Biochemist: The target is the FAD assembly factor SdhE from Guyparkeria, possibly a single domain of it, and the binder is an antibody Fv.

Target: MFEDERRARLRWRCRRGLRELDLLLGPFAERQLPVLAPDELDTLDRLLTAADQDLQSWFLGRERPSDDSLADLVERIRQQARSSE

Starting binder: VH: QVQLQQSAAELARPGASVKMSCKASGYTFTEYAVHWIKQRPGQGLEWIGYIFPAGDDIEYNQKFRDKTTLTADKSSSTAYMQLSSLTSEDSAVYYCARDSENYPGFAYWGQGTLVTVSA VL: QAVVTQESALTTSPGETVTLTCRSSTGLVANGQTVNWVQEKPDHLFTGLIGGTSNRIPGVPARFSGSLIGDKAALTITGAQTEDEAIYFCALTTSTGHVFGGGTKLTVL

Predicted starting complex, target first:
């Protein structure tokens, strides 16, 4: 029950109202979020506190997060978006 | 089958407070944000804020931050909005609306609560 | 701070295609911020039509579609019907919330 609410909250936070982010984060929240381990949920939580401008720059590959766990998650999300092609 | 049932109209005096309710049914209350929207007679719509019931995720339009308090009761699937320090400018119909499934938005609306502030 | 602009009124006829537009004063639609469309019928009956700029809400008739045209979001009604006579609001999603346009009164004669 507590973990179900946490995943619901994170899924909701993946919806940014910015078309380019929603196209990447939406499928990730649908396919990957349900099966993330607790430490991966912690990393996602931290990622979603970032401003949309930072998220855009990271997902476009213009910049990389300084935190390695965030950078790995960003790359995972980018890879998932490409493989659904 | 999503339904949002809002509480009855309020008649209040300047300086008072009112608290209105929005009871949700037909979906899992904790999975969607509830938005509040103001419509003054013959005028457009103003977004007041939202609450995501599974936590303390609340956002206010800056204009309404000192005017409104948003709360939710998960056990009754009910969202609440309190308006404080009422003035004639607060006379309006207030709506709750549930967020969209995959995008921020206003998919399903309550019927509105009329608030009338008169001296 | 954004101002969202819609046509104040439009007139169409049954069976015709009509397009309503929604424009941000600060270019936020062009920059990818999403737009929602809402219909108001008499007696303050509000219904969501489009979320995320182009995604039809379940149960909304297929004649309603959302898109981008240039720097504007657009709501297109293909084959307008008399019951489509209503006020249509767009709402721009911003980083700090939502901003509604002034609404378009659509008359179907």

Where do they meet?

Structural biologist: Along the target's helical stretch around Arg9 and Trp12, and the following loop, from Arg15 toward Arg19. HC and LC mark the binder's heavy and light chains, each numbered sequentially. Every structure and binding outcome here is computed, not measured.

Biochemist: HC Asn102, in CDR-H3, grazes target Arg11 and Arg15. Any binding penalty from HC Asn102→Glu?

Structural biologist: Yes, a predicted penalty, and no reliable pose emerges. An acid near arginines sounds attractive, so the contacts don't explain it.

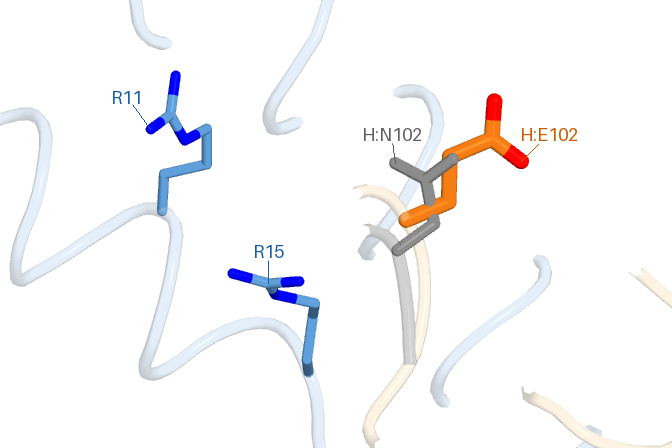
HC Asn102→Glu by target Arg11 and Arg15, with the old side chain gray, the new orange and target residues blue. Dashes in these pictures mark polar contacts in a single prediction; a bond that most other predictions lack is treated as absent in the text.

Biochemist: HC Tyr32 brushes target Arg15, HC Tyr50 lies against target Trp12, and HC Ser100 makes a backbone hydrogen bond to that arginine. Tell me whether HC Tyr32→Phe/Tyr50→Thr/Ser100→Asp leaves binding better or worse.

Structural biologist: Far worse in the prediction, with no dependable pose. Losing the ring beside the tryptophan may matter, but the substitutions aren't separated.

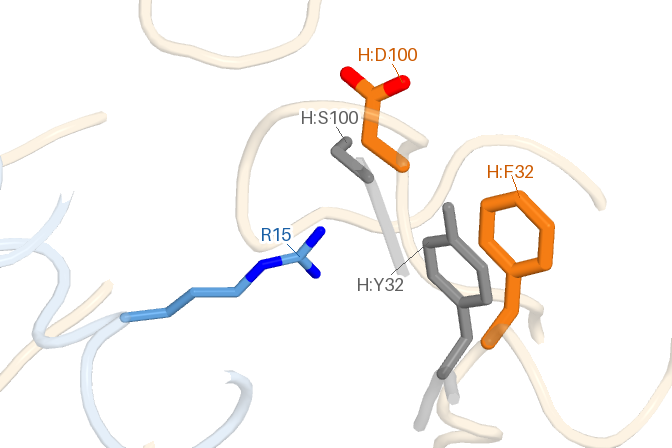
HC Tyr32→Phe/Ser100→Asp with target Arg15.

Biochemist: HC Asp57 forms a salt bridge with target Arg9 and touches Trp12. HC Asn102 has its glancing contacts, and LC Gly32 bonds backbone to backbone with target Arg19. Will HC Asp57→Glu/Asn102→Ser with LC Gly32→Val engage the target more strongly?

Structural biologist: No, much less strongly, the model predicts, and placement is uncertain. A longer acid might misalign the bridge, or valine might strain CDR-L1.

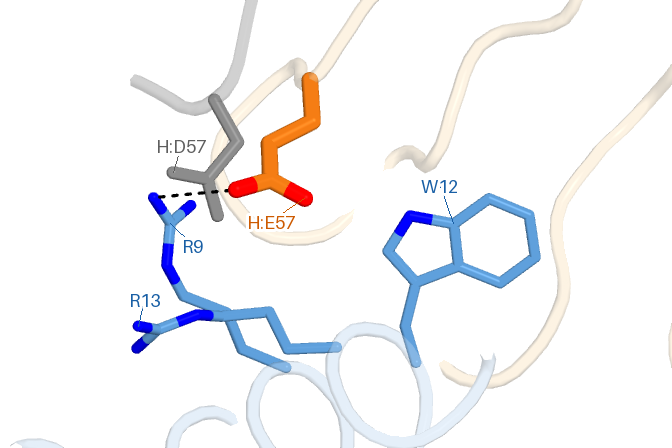
HC Asp57→Glu with target Arg9, Trp12 and Arg13.

Biochemist: HC Phe52, in CDR-H2, rests on target Ala8, Arg9 and Trp12. What does HC Phe52→Leu do to the strength of the complex?

Structural biologist: Weakens it, as modelled, leaving no trustworthy pose. Leucine is hydrophobic but probably cannot cover that helix face as a flat ring does.

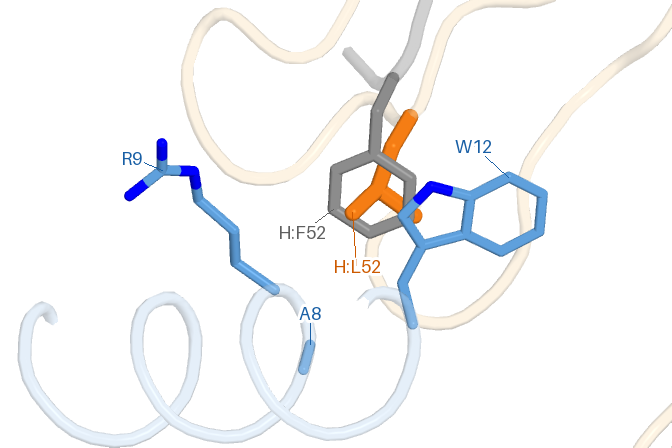
HC Phe52→Leu with target Ala8, Arg9 and Trp12.

Biochemist: At that same ring, say what HC Phe52→Thr does to the interaction.

Structural biologist: It greatly loosens the predicted interaction, and the pose is unresolved. Smaller and more polar than leucine, threonine presumably preserves even less packing. The starting design remains the current lead.

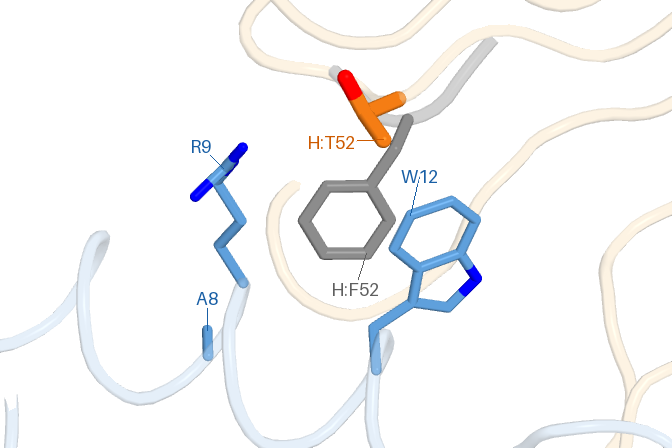
HC Phe52→Thr laid onto the earlier design's pose, with target Ala8, Arg9 and Trp12.

Biochemist: HC Ser100 has its backbone bond to target Arg15, LC Gln33 skims target Gly17 and Leu18, and LC Thr93 sits against that glycine. Any penalty from HC Ser100→Gly with LC Gln33→Tyr/Thr93→Val?

Structural biologist: None; it's a predicted bonus, and this becomes the current lead. HC Gly100 keeps the bond and LC Val93 the packing. LC Tyr33 settles onto target Gly17 and Leu18 and hydrogen-bonds to Asp52. A ring with a polar tip plausibly suits that spot, though its contribution isn't isolated.

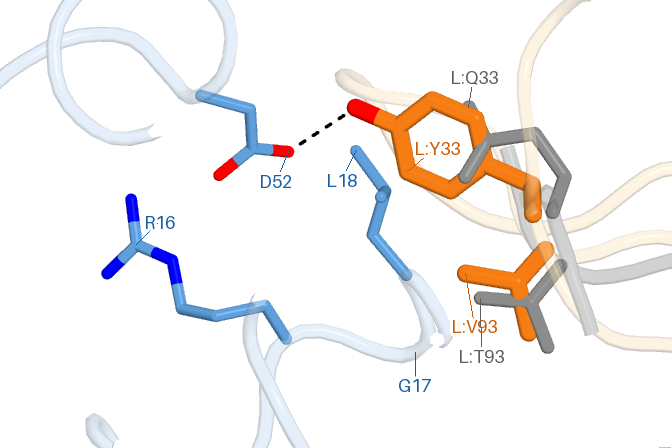
LC Gln33→Tyr/Thr93→Val with target Arg16, Gly17, Leu18 and Asp52.

Biochemist: LC Thr34, in CDR-L1, presses on target Gly17 and hydrogen-bonds to its backbone through both main chain and side chain. Tell me whether LC Thr34→Glu binds better or worse than the current lead.

Structural biologist: Better, by prediction, so it carries forward. Glutamate keeps the main-chain bond and packing, and reaches target Arg19, whose positive charge probably suits it. That apparently outweighs losing the side-chain bond, approaching the like-charged target Asp22, and losing the LC Tyr33 bond to target Asp52.

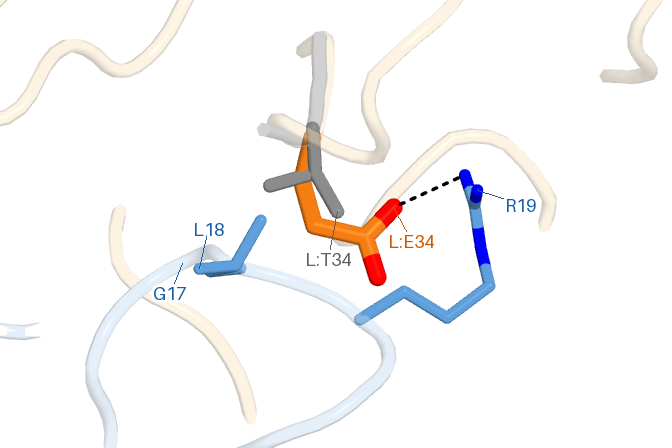
LC Thr34→Glu with target Gly17, Leu18 and Arg19.

Biochemist: HC Asn102 now just grazes target Arg15. In this background, will HC Asn102→Glu engage the target more strongly?

Structural biologist: No, far less strongly, as computed. Glutamate still only grazes the arginine, while HC Tyr103 gains a backbone hydrogen bond to it. Those contacts don't account for the drop.

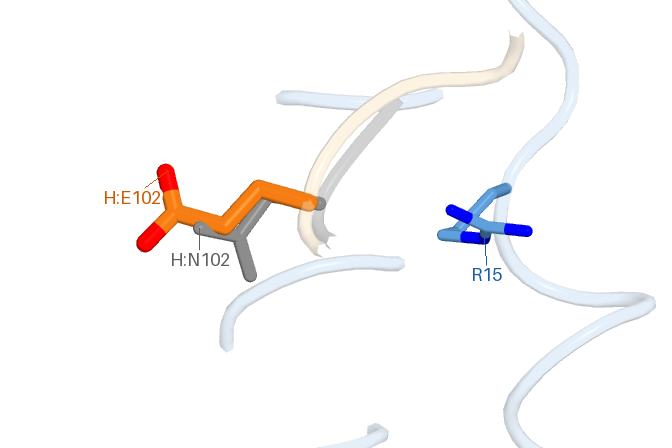
HC Asn102→Glu with target Arg15.

Biochemist: HC Tyr103 lightly touches target Arg15 and Asp22, HC Pro104 lies against target Arg15 and Gly17, and LC Asn31 brushes target Leu18. What does HC Tyr103→Phe/Pro104→Gln with LC Asn31→Leu do to the complex?

Structural biologist: Weakens it sharply in the model, without a credible pose. Proline's rigidity may help shape CDR-H3, but any of the three could be responsible.

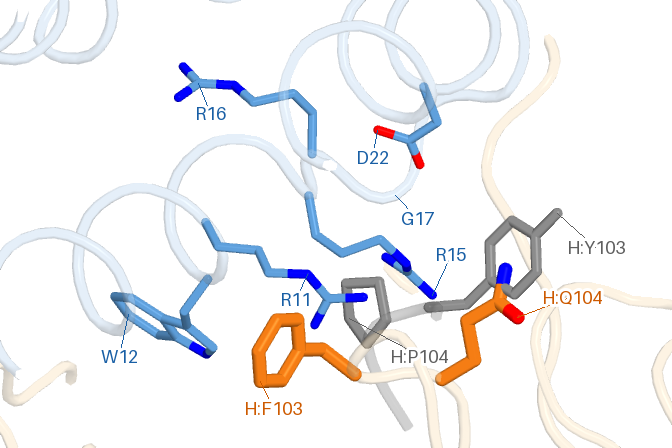
HC Tyr103→Phe/Pro104→Gln with target Arg11, Trp12, Arg15, Arg16, Gly17 and Asp22.

Biochemist: HC Glu101 makes a backbone hydrogen bond to target Arg15, HC Tyr103 has its light contacts, and LC Gly32 pairs with the backbone of target Arg19. Say what HC Glu101→Asp/Tyr103→Gln with LC Gly32→Gln does to the interaction.

Structural biologist: It loosens considerably, the prediction says, and no pose is convincing. Backbone bonds depend on loop shape, which these substitutions might disturb in either chain.

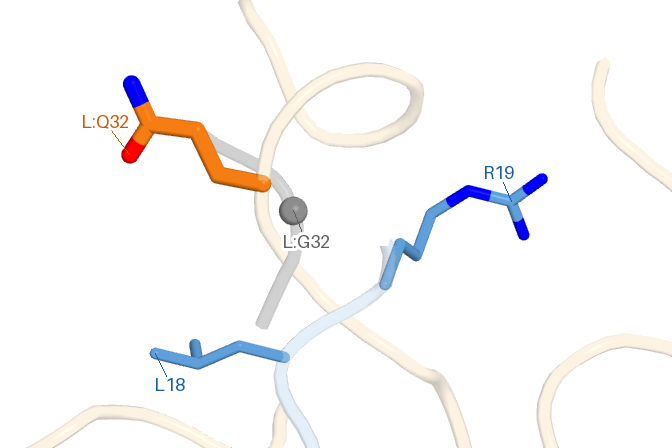
LC Gly32→Gln with target Leu18 and Arg19.

Biochemist: HC Asp57 bridges to target Arg9 and touches Trp12, LC Gly32 holds target Arg19, and LC Val93 meets target Gly17. Any penalty from HC Asp57→Glu with LC Gly32→Leu/Val93→Ile?

Structural biologist: Yes, a large predicted penalty, with the pose in doubt. All three side chains grow, so crowding is a possible cause.

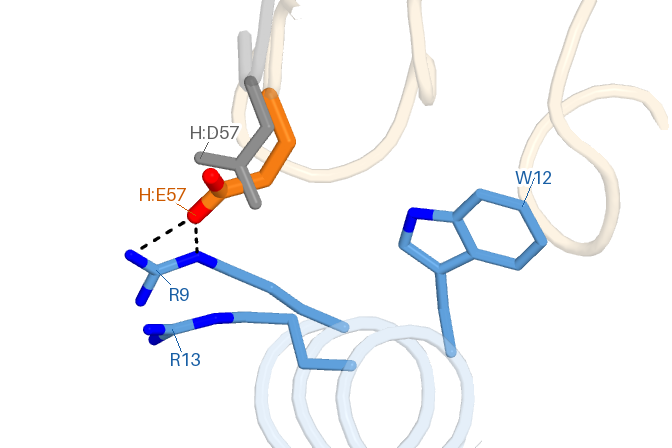
HC Asp57→Glu with target Arg9, Trp12 and Arg13.

Biochemist: HC Gly55 skims target Arg9, LC Asn31 skims target Leu18, and LC Gly32 has its backbone pairing. Tell me whether HC Gly55→Ala with LC Asn31→His/Gly32→Phe binds better or worse.

Structural biologist: Much worse is the expectation, with no reliable placement. Glycine permits turns that other residues resist, and this design removes two.

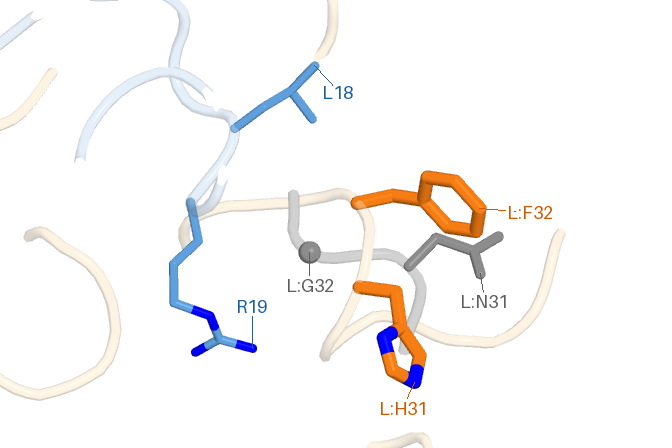
LC Asn31→His/Gly32→Phe with target Leu18 and Arg19.

Biochemist: HC Phe52 covers the target helix, HC Pro104 contacts target Arg15 and Gly17, and LC Val93 touches that glycine too. Will HC Phe52→Ile/Pro104→Leu with LC Val93→Pro engage the target more strongly?

Structural biologist: No, far less strongly in the model, and the pose is unsettled. That fits the earlier losses of the phenylalanine ring, although the proline changes could also reshape both CDR3 loops.

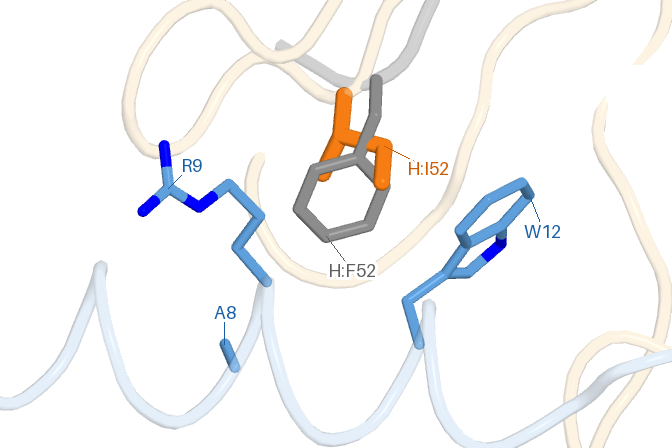
HC Phe52→Ile with target Ala8, Arg9 and Trp12.

Biochemist: HC Tyr103 brushes target Arg15 and Asp22, LC Gly32 bonds to target Arg19, and LC Tyr33 leans on target Leu18. What does HC Tyr103→Lys with LC Gly32→Ser/Tyr33→Thr do to the complex?

Structural biologist: Weakens it greatly, as predicted, with no firm pose. Lysine might be repelled by the arginine, threonine offers less surface, and serine restricts the backbone; their effects can't be disentangled.

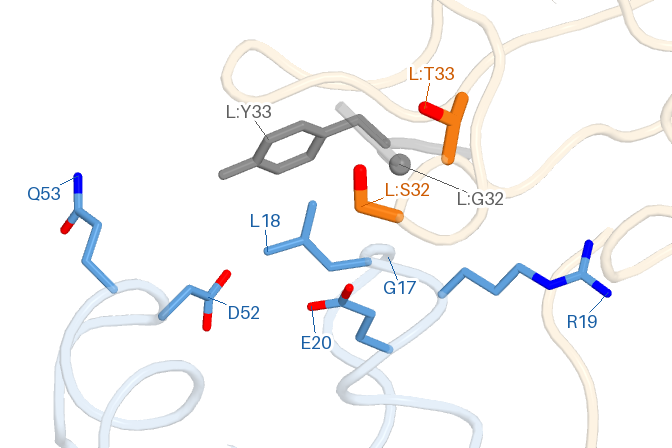
LC Gly32→Ser/Tyr33→Thr with target Gly17, Leu18, Arg19, Glu20, Asp52 and Gln53.

Biochemist: HC Gly100 makes a backbone bond to target Arg15, while HC Tyr32, in CDR-H1, and HC Ala107 have no consistent target contact. Say what HC Tyr32→Ile/Gly100→Thr/Ala107→Pro does to the interaction.

Structural biologist: It tightens the predicted interaction greatly, making this the current lead. HC Ile32 and Pro107 make no lasting contact, and HC Thr100 merely brushes the arginine. Elsewhere, HC Tyr50 gains a hydrogen bond to target Trp12, HC Asp99 packs against that tryptophan, and HC Asp57 bridges to target Arg13. LC Glu34 no longer sits near target Asp22. HC Glu101 loses its bond to target Arg15, and HC Pro104 leaves target Gly17. The substitutions may reseat the loops indirectly, though none can be credited alone.

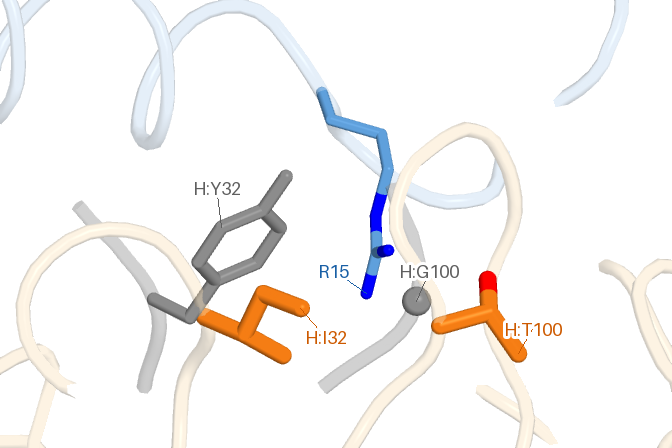
HC Tyr32→Ile/Gly100→Thr with target Arg15.

Biochemist: Which design is best overall?

Structural biologist: That last one, with a confidently modelled interface and far better predicted binding than the start. It carries HC Tyr32→Ile/Ser100→Thr/Ala107→Pro and LC Gln33→Tyr/Thr34→Glu/Thr93→Val.

Final binder: VH: QVQLQQSAAELARPGASVKMSCKASGYTFTEIAVHWIKQRPGQGLEWIGYIFPAGDDIEYNQKFRDKTTLTADKSSSTAYMQLSSLTSEDSAVYYCARDTENYPGFPYWGQGTLVTVSA VL: QAVVTQESALTTSPGETVTLTCRSSTGLVANGYEVNWVQEKPDHLFTGLIGGTSNRIPGVPARFSGSLIGDKAALTITGAQTEDEAIYFCALVTSTGHVFGGGTKLTVL

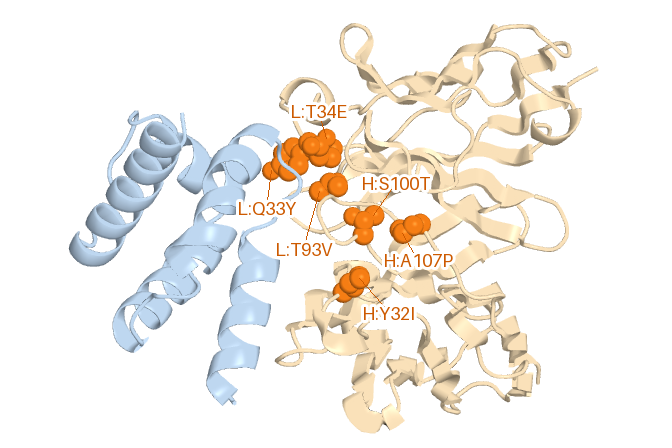
The whole final complex, target pale blue and binder pale orange, with side chains that differ from the start as orange spheres.

Biochemist: So what does this target want from a binder?

Structural biologist: The predictions favor aromatics around target Trp12: HC Tyr50 and especially HC Phe52. They favor well-placed acids for the target's arginines, with HC Asp57 and Glu59 at Arg13, HC Asp99 at Arg15, and LC Glu34 at Arg19. Framework HC Lys74 pairs with target Glu5. The target loop is held by backbone bonds from HC Tyr103 and LC Gly32 and Glu34, with compact packing from HC Pro104 and LC Val93. LC Tyr33 covers target Leu18 and regains its bond to Asp52.

The predictions argue against removing the ring at HC 52 or putting glutamate at HC 102, despite the nearby positive charge. Replacing LC Gly32 or HC Pro104, or lengthening HC Asp57, also looks risky, although those substitutions appear only in combinations.